# Designing a minibinder against a Bacteroidota carbohydrate-binding protein

A tryptophan on a beta strand is the landmark of this site on a carbohydrate-binding protein from Bacteroidota. Our binder is an 81-residue miniprotein. All the structures and binding outcomes here are computed; none is measured.

Target: MTSGIQKALQNLNPYQKVEAETIAWSENIKAGQNKEVGSFITAKRNLAFTQIKSVEFGVEGAKKLTVRAGTTHNSKVEIEVRVDSQKGPLIATLKVPLTGGDNRWAMVSSEVLKTTGIHDVFFIFKGQAETDIAFLDYWMLTK

Starting binder: MPSRVRAEINGPVRLPQNPGLLYYEVAVIEYDDDGEVLREMNIQTLDREEAEELRRIVEERRDILSADEVFEAVRRYLRRR

Predicted starting complex, target first:
Amino acid sequence: MTSGIQKALQNLNPYQKVEAETIAWSENIKAGQNKEVGSFITAKRNLAFTQIKSVEFGVEGAKKLTVRAGTTHNSKVEIEVRVDSQKGPLIATLKVPLTGGDNRWAMVSSEVLKTTGIHDVFFIFKGQAETDIAFLDYWMLTK
Amino acid sequence: MPSRVRAEINGPVRLPQNPGLLYYEVAVIEYDDDGEVLREMNIQTLDREEAEELRRIVEERRDILSADEVFEAVRRYLRRR
Repeated sequence: MTSGIQKALQNLNPYQKVEAETIAWSENIKAGQNKEVGSFITAKRNLAFTQIKSVEFGVEGAKKLTVRAGTTHNSKVEIEVRVDSQKGPLIATLKVPLTGGDNRWAMVSSEVLKTTGIHDVFFIFKGQAETDIAFLDYWMLTK
Repeated sequence: MPSRVRAEINGPVRLPQNPGLLYYEVAVIEYDDDGEVLREMNIQTLDREEAEELRRIVEERRDILSADEVFEAVRRYLRRR
């Protein structure tokens, strides 16, 4: 059980760049690398997700979530951000822009519903394409 | 075998956000008849015993249960921790 070691470590500070590959549990996610950004992740199909454990939102919480992301698909691609479980409270939704490749990125932001304290965070990727629906480089919160 | 689900433990490797700490990667993978990956679950843990338990959950069930049931068993374990 990892709980003992995580209790000895600080919770994750989301008020700085958090690399997308910072993941405790994922389904249908592929890791990738390129020289321009280093590591990134690819969501391989609809409802692929990542879980980040023990994210410290603080007493005031965040106002904005920013991601560096992209897709190769013209159809709607979104990232739903939920806390505590895959079906937990939705706190943000981001529309992933068509950027044209896994080496092409845009910054996208969304408001964050008030969330305070420590939560597990789920990034859930949604899209109609059958494969490689979105790429994510990093995310961050701002107050 | 009733399902083509396998579990692999990789590691220890260094944890990028906490240099000096070691972690294990557990991959739970379902393959199709051609050997291509249908579904993949990945877990990172600092606890070797957790990594071994995840593998045991898969190994004890893959000869008896469907792939969906094996993955759900792993998910139930993960939800409790």

The binder's third strand pairs, backbone to backbone, with target Ala24, Ser26 and Asn28, while its second helix covers the tryptophan, Trp25. Every edit is to the binder, and each round starts from the best design so far.

## Round 1

Binder Leu21 and Leu46 rest on target Leu9, Arg39 grazes target Asn28, and Asn10 has no steady contact. What does N10D+L21I+R39D+L46Y do?

Predicted affinity rises, and all four edits are kept. Asp39 hydrogen-bonds to target Asn28 and forms a salt bridge with target Arg45. Tyr46 still meets target Leu9, while Ile21 and Asp10 lack steady contacts here. An acid plausibly suits a neighbouring arginine better than another arginine does, though no edit can take sole credit.

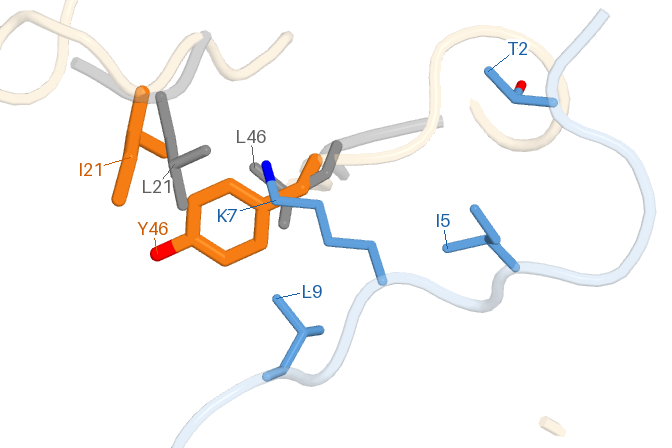
L46Y and L21I near target Thr2, Ile5, Lys7 and Leu9, with old side chains gray, new ones orange and target residues blue. The close-ups each come from a single predicted structure, whose polar contacts are dashed; the text goes by what most predictions agree on, which may be fewer bonds.

## Round 2

Binder Leu38 hydrogen-bonds through its backbone to target Arg45. Does L38R matter?

Computed binding barely moves, so Leu38 stays. Arginine makes the same backbone bond, which may explain the tolerance, although binder Tyr46 slips off target Leu9.

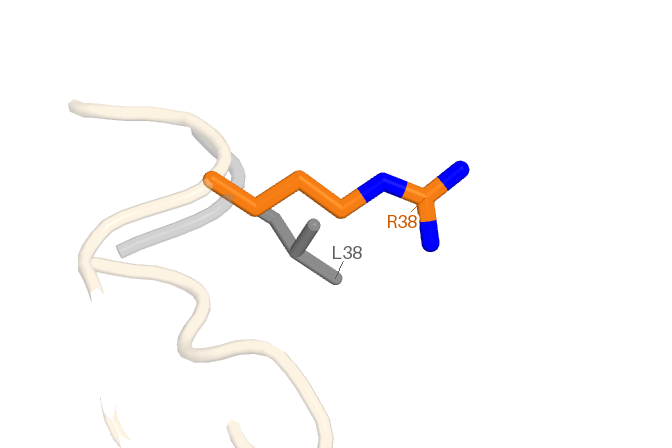
L38R, with no target residue close enough to draw.

## Round 3

Binder Glu40 bonds to target Asn28 and Lys44, Ile43 brushes target Ala24 and Trp25, Gln44 pairs with that alanine, and Ser66 has no steady contact. How does E40Q+I43V+Q44R+S66D fare?

Predicted affinity falls sharply, and the set is dropped. No reliable complex emerges. Losing the acid beside the target's lysine is one possible cause among four changes.

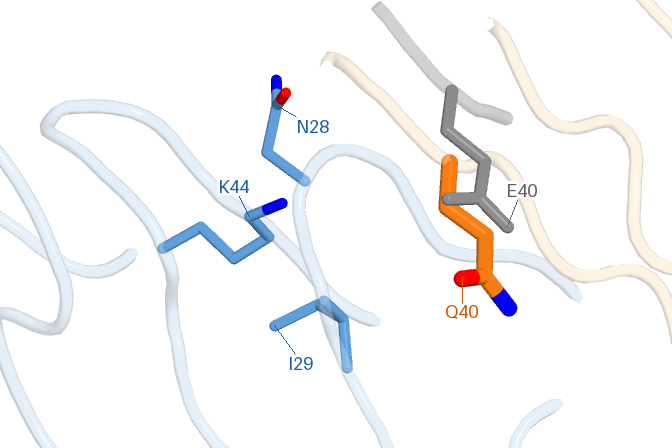
E40Q beside target Asn28, Ile29 and Lys44.

## Round 4

Binder Gln44 pairs its backbone with target Ala24. What happens with Q44R alone?

Computed binding goes up, and Arg44 is carried forward. It keeps the pairing, lies against target Ala24 and hydrogen-bonds to the backbone of target Glu21. Arginine's long reach and hydrogen-bond donors probably account for the gain. Binder Arg81 also leaves the like-charged target Lys53.

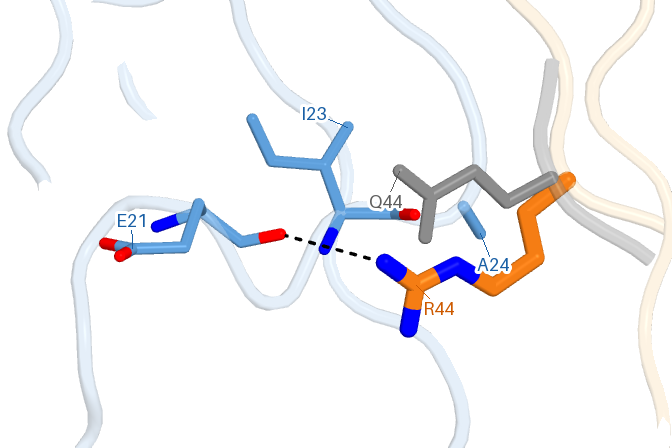
Q44R with target Glu21, Ile23 and Ala24.

## Round 5

Binder Arg76, on the second helix, makes no lasting target contact. Does reversing its charge with R76E register?

The predicted effect is neutral, and the edit is set aside. Glutamate finds no partner either, suggesting that charge matters little here.

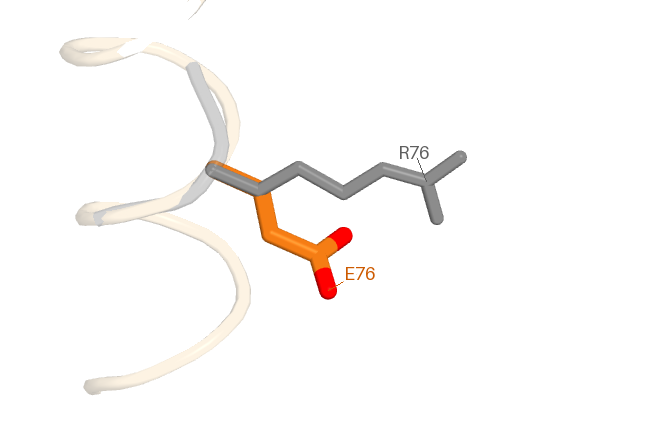
R76E, with no target residue in drawing range.

## Round 6

Binder Ile21 now touches target Leu9, Leu38 bonds to target Arg45, and Met41 lies on target Glu27. Binder Arg75 covers target Trp25 and forms a salt bridge with the same glutamate. What follows from I21V+L38Y+M41I+R75D?

The predicted effect is strongly negative, with no dependable pose, and nothing is kept. Asp75 would face a like charge and be too short to cover the ring, but the other edits may contribute.

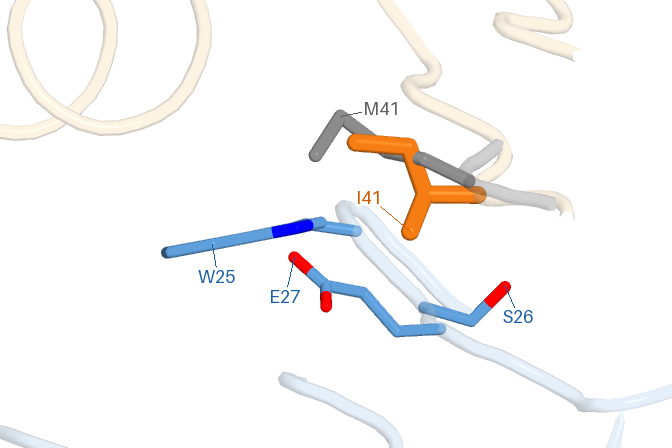
M41I, overlaid on the earlier pose, near target Trp25, Ser26 and Glu27.

## Round 7

Binder Glu40 pairs with target Asn28 and makes a further backbone hydrogen bond to it. How much does swapping acid for amide, E40Q, matter by itself?

Computed binding goes down steeply, so Glu40 stays. Gln40 keeps the pairing but loses the extra bond. Glutamate's salt bridge to target Lys44 appears in only some models, yet its charge may help seat this end of the strand. This edit could be enough to explain round 3.

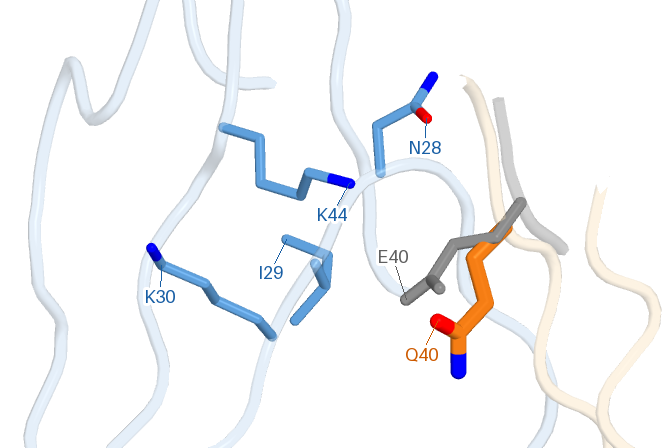
E40Q among target Asn28, Ile29, Lys30 and Lys44.

## Round 8

Binder Asp39 engages target Asn28 and Arg45, and Asn42 pairs with target Ser26. Binder Tyr46 rests on target Leu9, which Leu15 skims. Where does L15P+D39R+N42I+Y46R lead?

Predicted affinity falls a long way, the binder shifts position, and the edits are discarded. Ile42 and Arg46 preserve the old contacts, Pro15 has none, and Arg39 only grazes target Asn28. The lost salt bridge is a likely contributor.

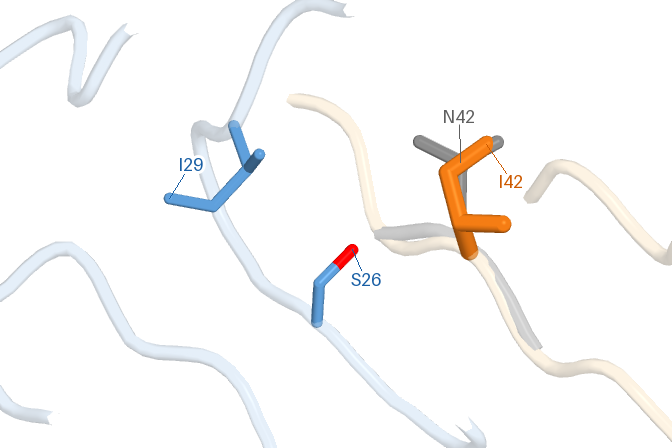
N42I next to target Ser26 and Ile29.

## Round 9

Binder Glu40 bonds to target Asn28, Tyr46 meets target Leu9, and Arg75 spans target Trp25 and Glu27, while Gln17 has no steady partner. What about Q17F+E40D+Y46I+R75E?

Computed binding goes down heavily, leaving no trustworthy pose and no edit to keep. Glu75 may repel target Glu27, and Asp40 has less reach than glutamate, but neither is tested alone.

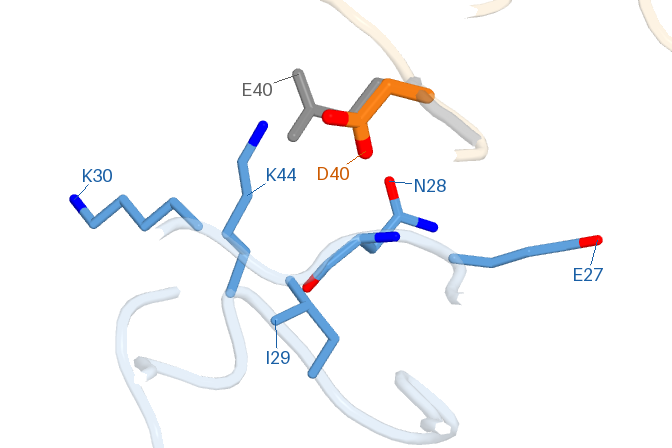
E40D, overlaid on the earlier pose, near target Glu27, Asn28 and Lys44.

## Round 10

Binder Glu40, Asn42 and Tyr46 contact target Asn28, Ser26 and Leu9, respectively. What comes of E40Q+N42I+Y46R?

The model cannot place the binder with confidence, and the predicted effect is severely negative. The set is rejected. Since E40Q is costly alone, we learn little about its companions.

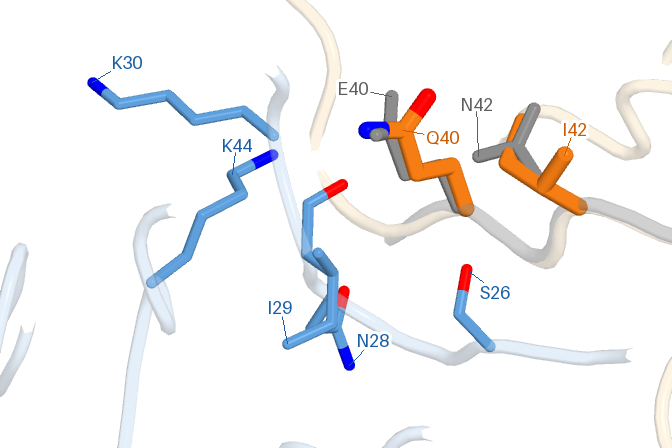
E40Q and N42I, overlaid on the earlier pose, near target Ser26, Asn28 and Lys44.

## Round 11

Binder Gln17 sits in a loop without a steady target contact. Does the more hydrophobic Q17M change anything?

Predicted affinity holds level, and Gln17 remains. Methionine also finds nothing to settle against.

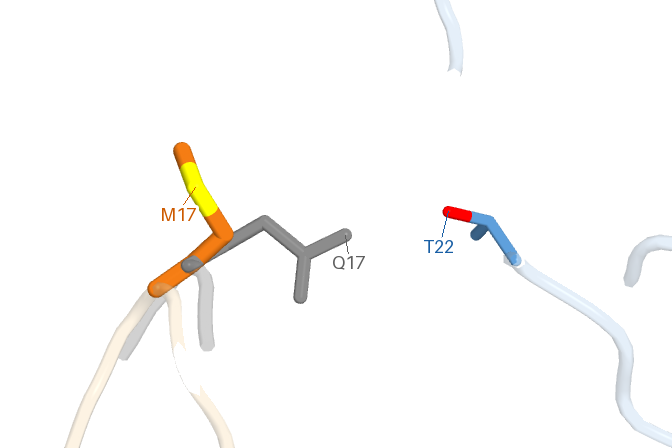
Q17M near target Thr22.

## Round 12

Binder Asn42 pairs with target Ser26 through the backbone. What if N42D adds a charge of similar shape?

Computed binding goes down, so asparagine stays. The pairing survives, and the contacts do not explain the loss.

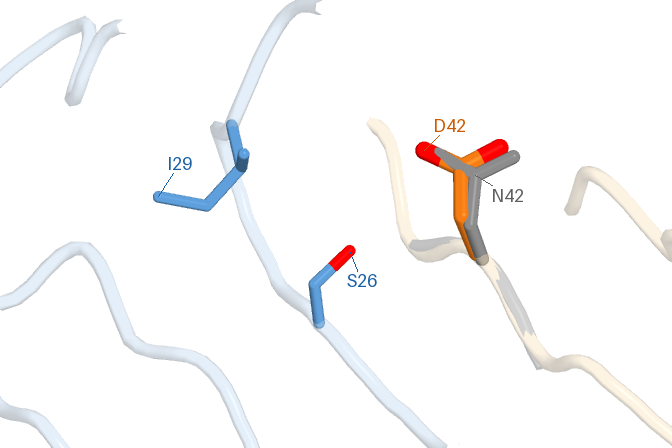
N42D beside target Ser26 and Ile29.

## Round 13

Binder Glu40 and Asn42 pair with the target strand, Leu15 skims target Leu9, and Gly11 has no steady contact. How does G11E+L15P+E40Q+N42I turn out?

Predicted affinity falls drastically, no convincing complex forms, and the edits are dropped. E40Q is again a sufficient suspect, masking whatever the loop edits do.

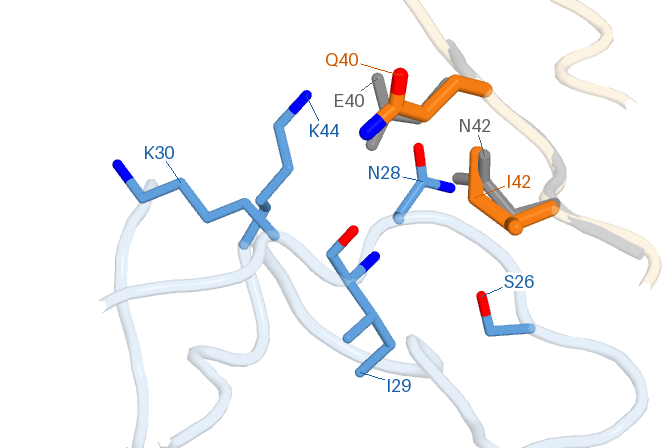
E40Q and N42I, overlaid on the earlier pose, with target Ser26, Asn28 and Lys44.

## Round 14

Binder Leu78 presses on target Trp25, whereas Ala27 and Ser66 make no steady target contact. What is the effect of A27S+S66P+L78A?

The predicted effect is positive, and all three edits go forward. Ala78 still touches target Trp25, now joined by binder Met41 and Ile43, and Arg75 lies against target Glu27. A smaller side chain may let the ring nestle closer. Ser27 and Pro66 have no target partners but could help by shaping the binder.

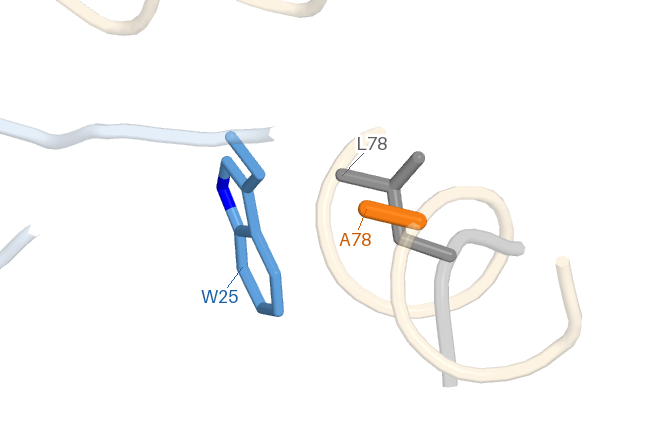
L78A against target Trp25.

## Round 15

Binder Ile21 rests on target Leu9, Tyr46 on target Gln6 and Leu9, and Val37 brushes target Lys44. What does I21R+V37I+Y46R bring?

Predicted affinity falls, and the set is not kept. Both arginines make only glancing contact, while Ile37 behaves like valine. Binder Glu40 loses its salt bridge, and Arg44 its packing on target Ala24. Charged groups probably cover the target's leucine less well than an aliphatic chain and a ring.

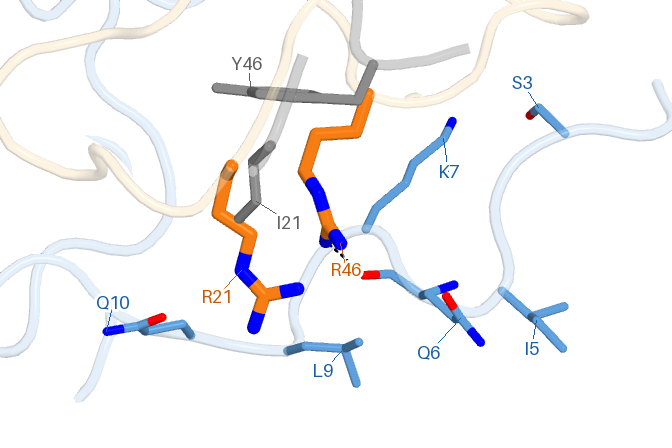
Y46R and I21R near target Gln6, Leu9 and Gln10.

## Round 16

Binder Arg75 lies across target Trp25 and Glu27, Asp47 touches target Ser3, and Val37 grazes target Lys44. What happens with V37F+D47E+R75L?

Computed binding goes down sharply, with no credible pose, so the edits are abandoned. Leucine cannot form the salt bridge to target Glu27, a plausible cause, though it arrives with two other changes.

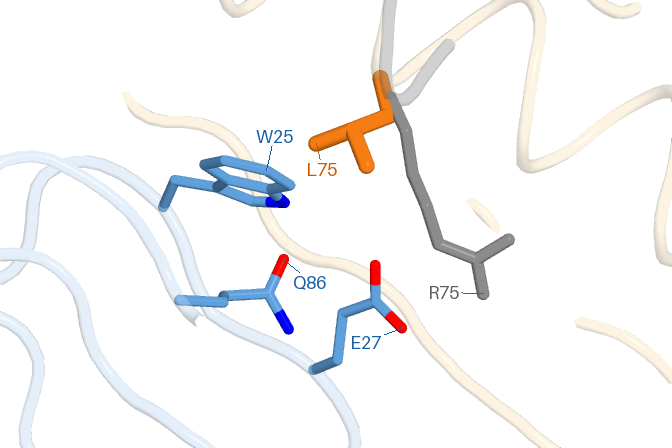
R75L, overlaid on the earlier pose, near target Trp25, Glu27 and Gln86.

## Round 17

Binder Phe71, in the second helix, has no lasting target contact. Does F71L make a difference?

The predicted effect is negligible, and Phe71 stays. Leu71 likewise has no partner. Binder Asp39 loses its bond to target Asn28 and nears target Glu27, and Met41 leaves target Trp25, apparently at little cost.

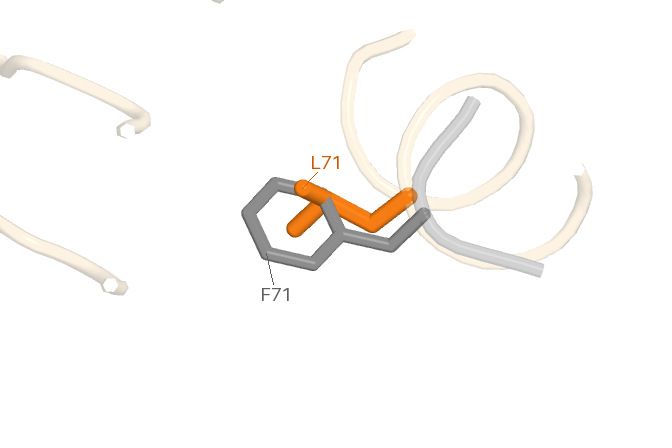
F71L, with no target residue near enough to show.

## Round 18

Binder Leu65 is a loop residue with no steady hold on the target. What does trimming it with L65A do?

Computed binding is essentially unchanged, and the edit is left out. Ala65 makes no target contact, though binder Ile21 picks up target Ala8.

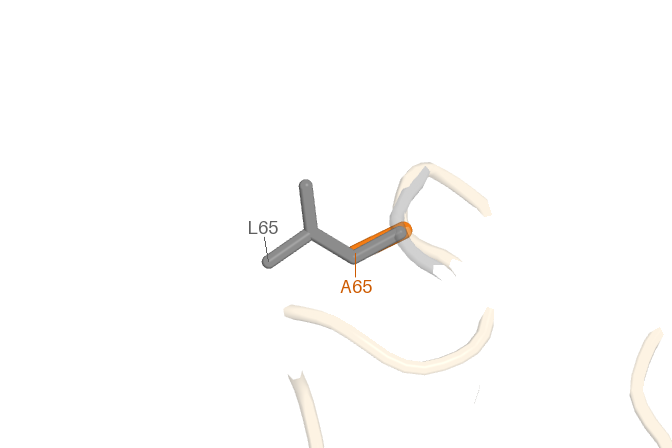
L65A, with no target residue close enough to appear.

## Round 19

Binder Met41 and Ile43 both touch target Trp25, Met41 also meets target Glu27, and Leu38 bonds to target Arg45. How do the hydrophobic swaps L38M+M41V+I43L fare?

Predicted affinity falls steeply, and the edits are rejected. The new residues keep those contacts, and binder Asn42 gains a hydrogen bond to target Ser26. However, binder Arg75 and Arg79 come off target Trp25, and Arg81 loses its backbone bond to target Lys53. Reshaping the strand's side chains may disturb how the helix meets the ring.

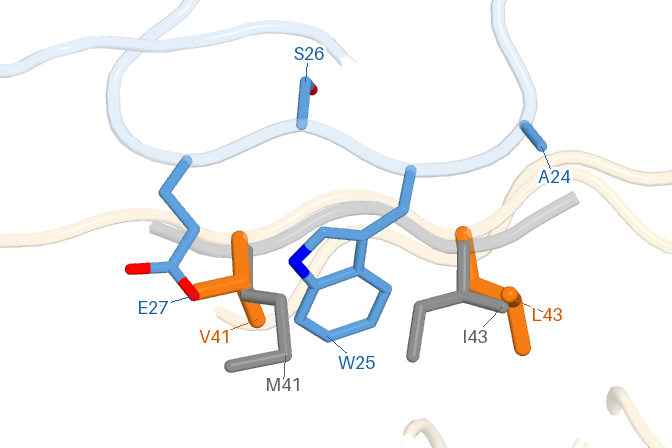
M41V and I43L near target Ala24, Trp25, Ser26 and Glu27.

## What this target wants

The best design comes from round 14 and carries N10D+L21I+A27S+R39D+Q44R+L46Y+S66P+L78A. Its interface is confidently modelled, and its predicted binding is far better than the starting binder's.

Final binder: MPSRVRAEIDGPVRLPQNPGILYYEVSVIEYDDDGEVLDEMNIRTYDREEAEELRRIVEERRDILPADEVFEAVRRYARRR

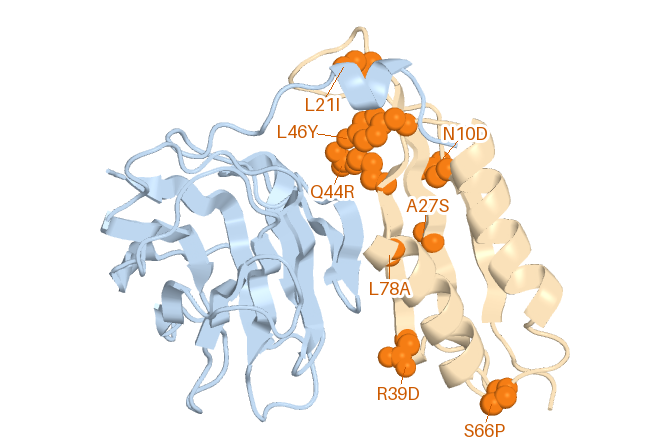
The final complex, with the target pale blue, the binder pale orange and side chains that differ from the start as orange spheres.

The predictions favor a binder strand that pairs with target Ala24, Ser26 and Asn28. Single edits give the firmest guidance along it: glutamate over glutamine at 40, near target Lys44; asparagine over aspartate at 42; and arginine over glutamine at 44, reaching the backbone of target Glu21 and Ile23.

Combined edits suggest the rest. The predictions favor an acid at 39, facing target Arg45, and hydrophobic cover for target Leu9 from Ile21 and Tyr46. Around target Trp25, they favor binder Met41, Ile43, a small Ala78, and Arg75, which also forms a salt bridge with target Glu27.

The changes to avoid, by these predictions, are neutralizing binder Glu40, adding an acid at 42 and, less certainly, replacing Arg75, putting arginines against target Leu9 or reshaping the side chains at 41 and 43.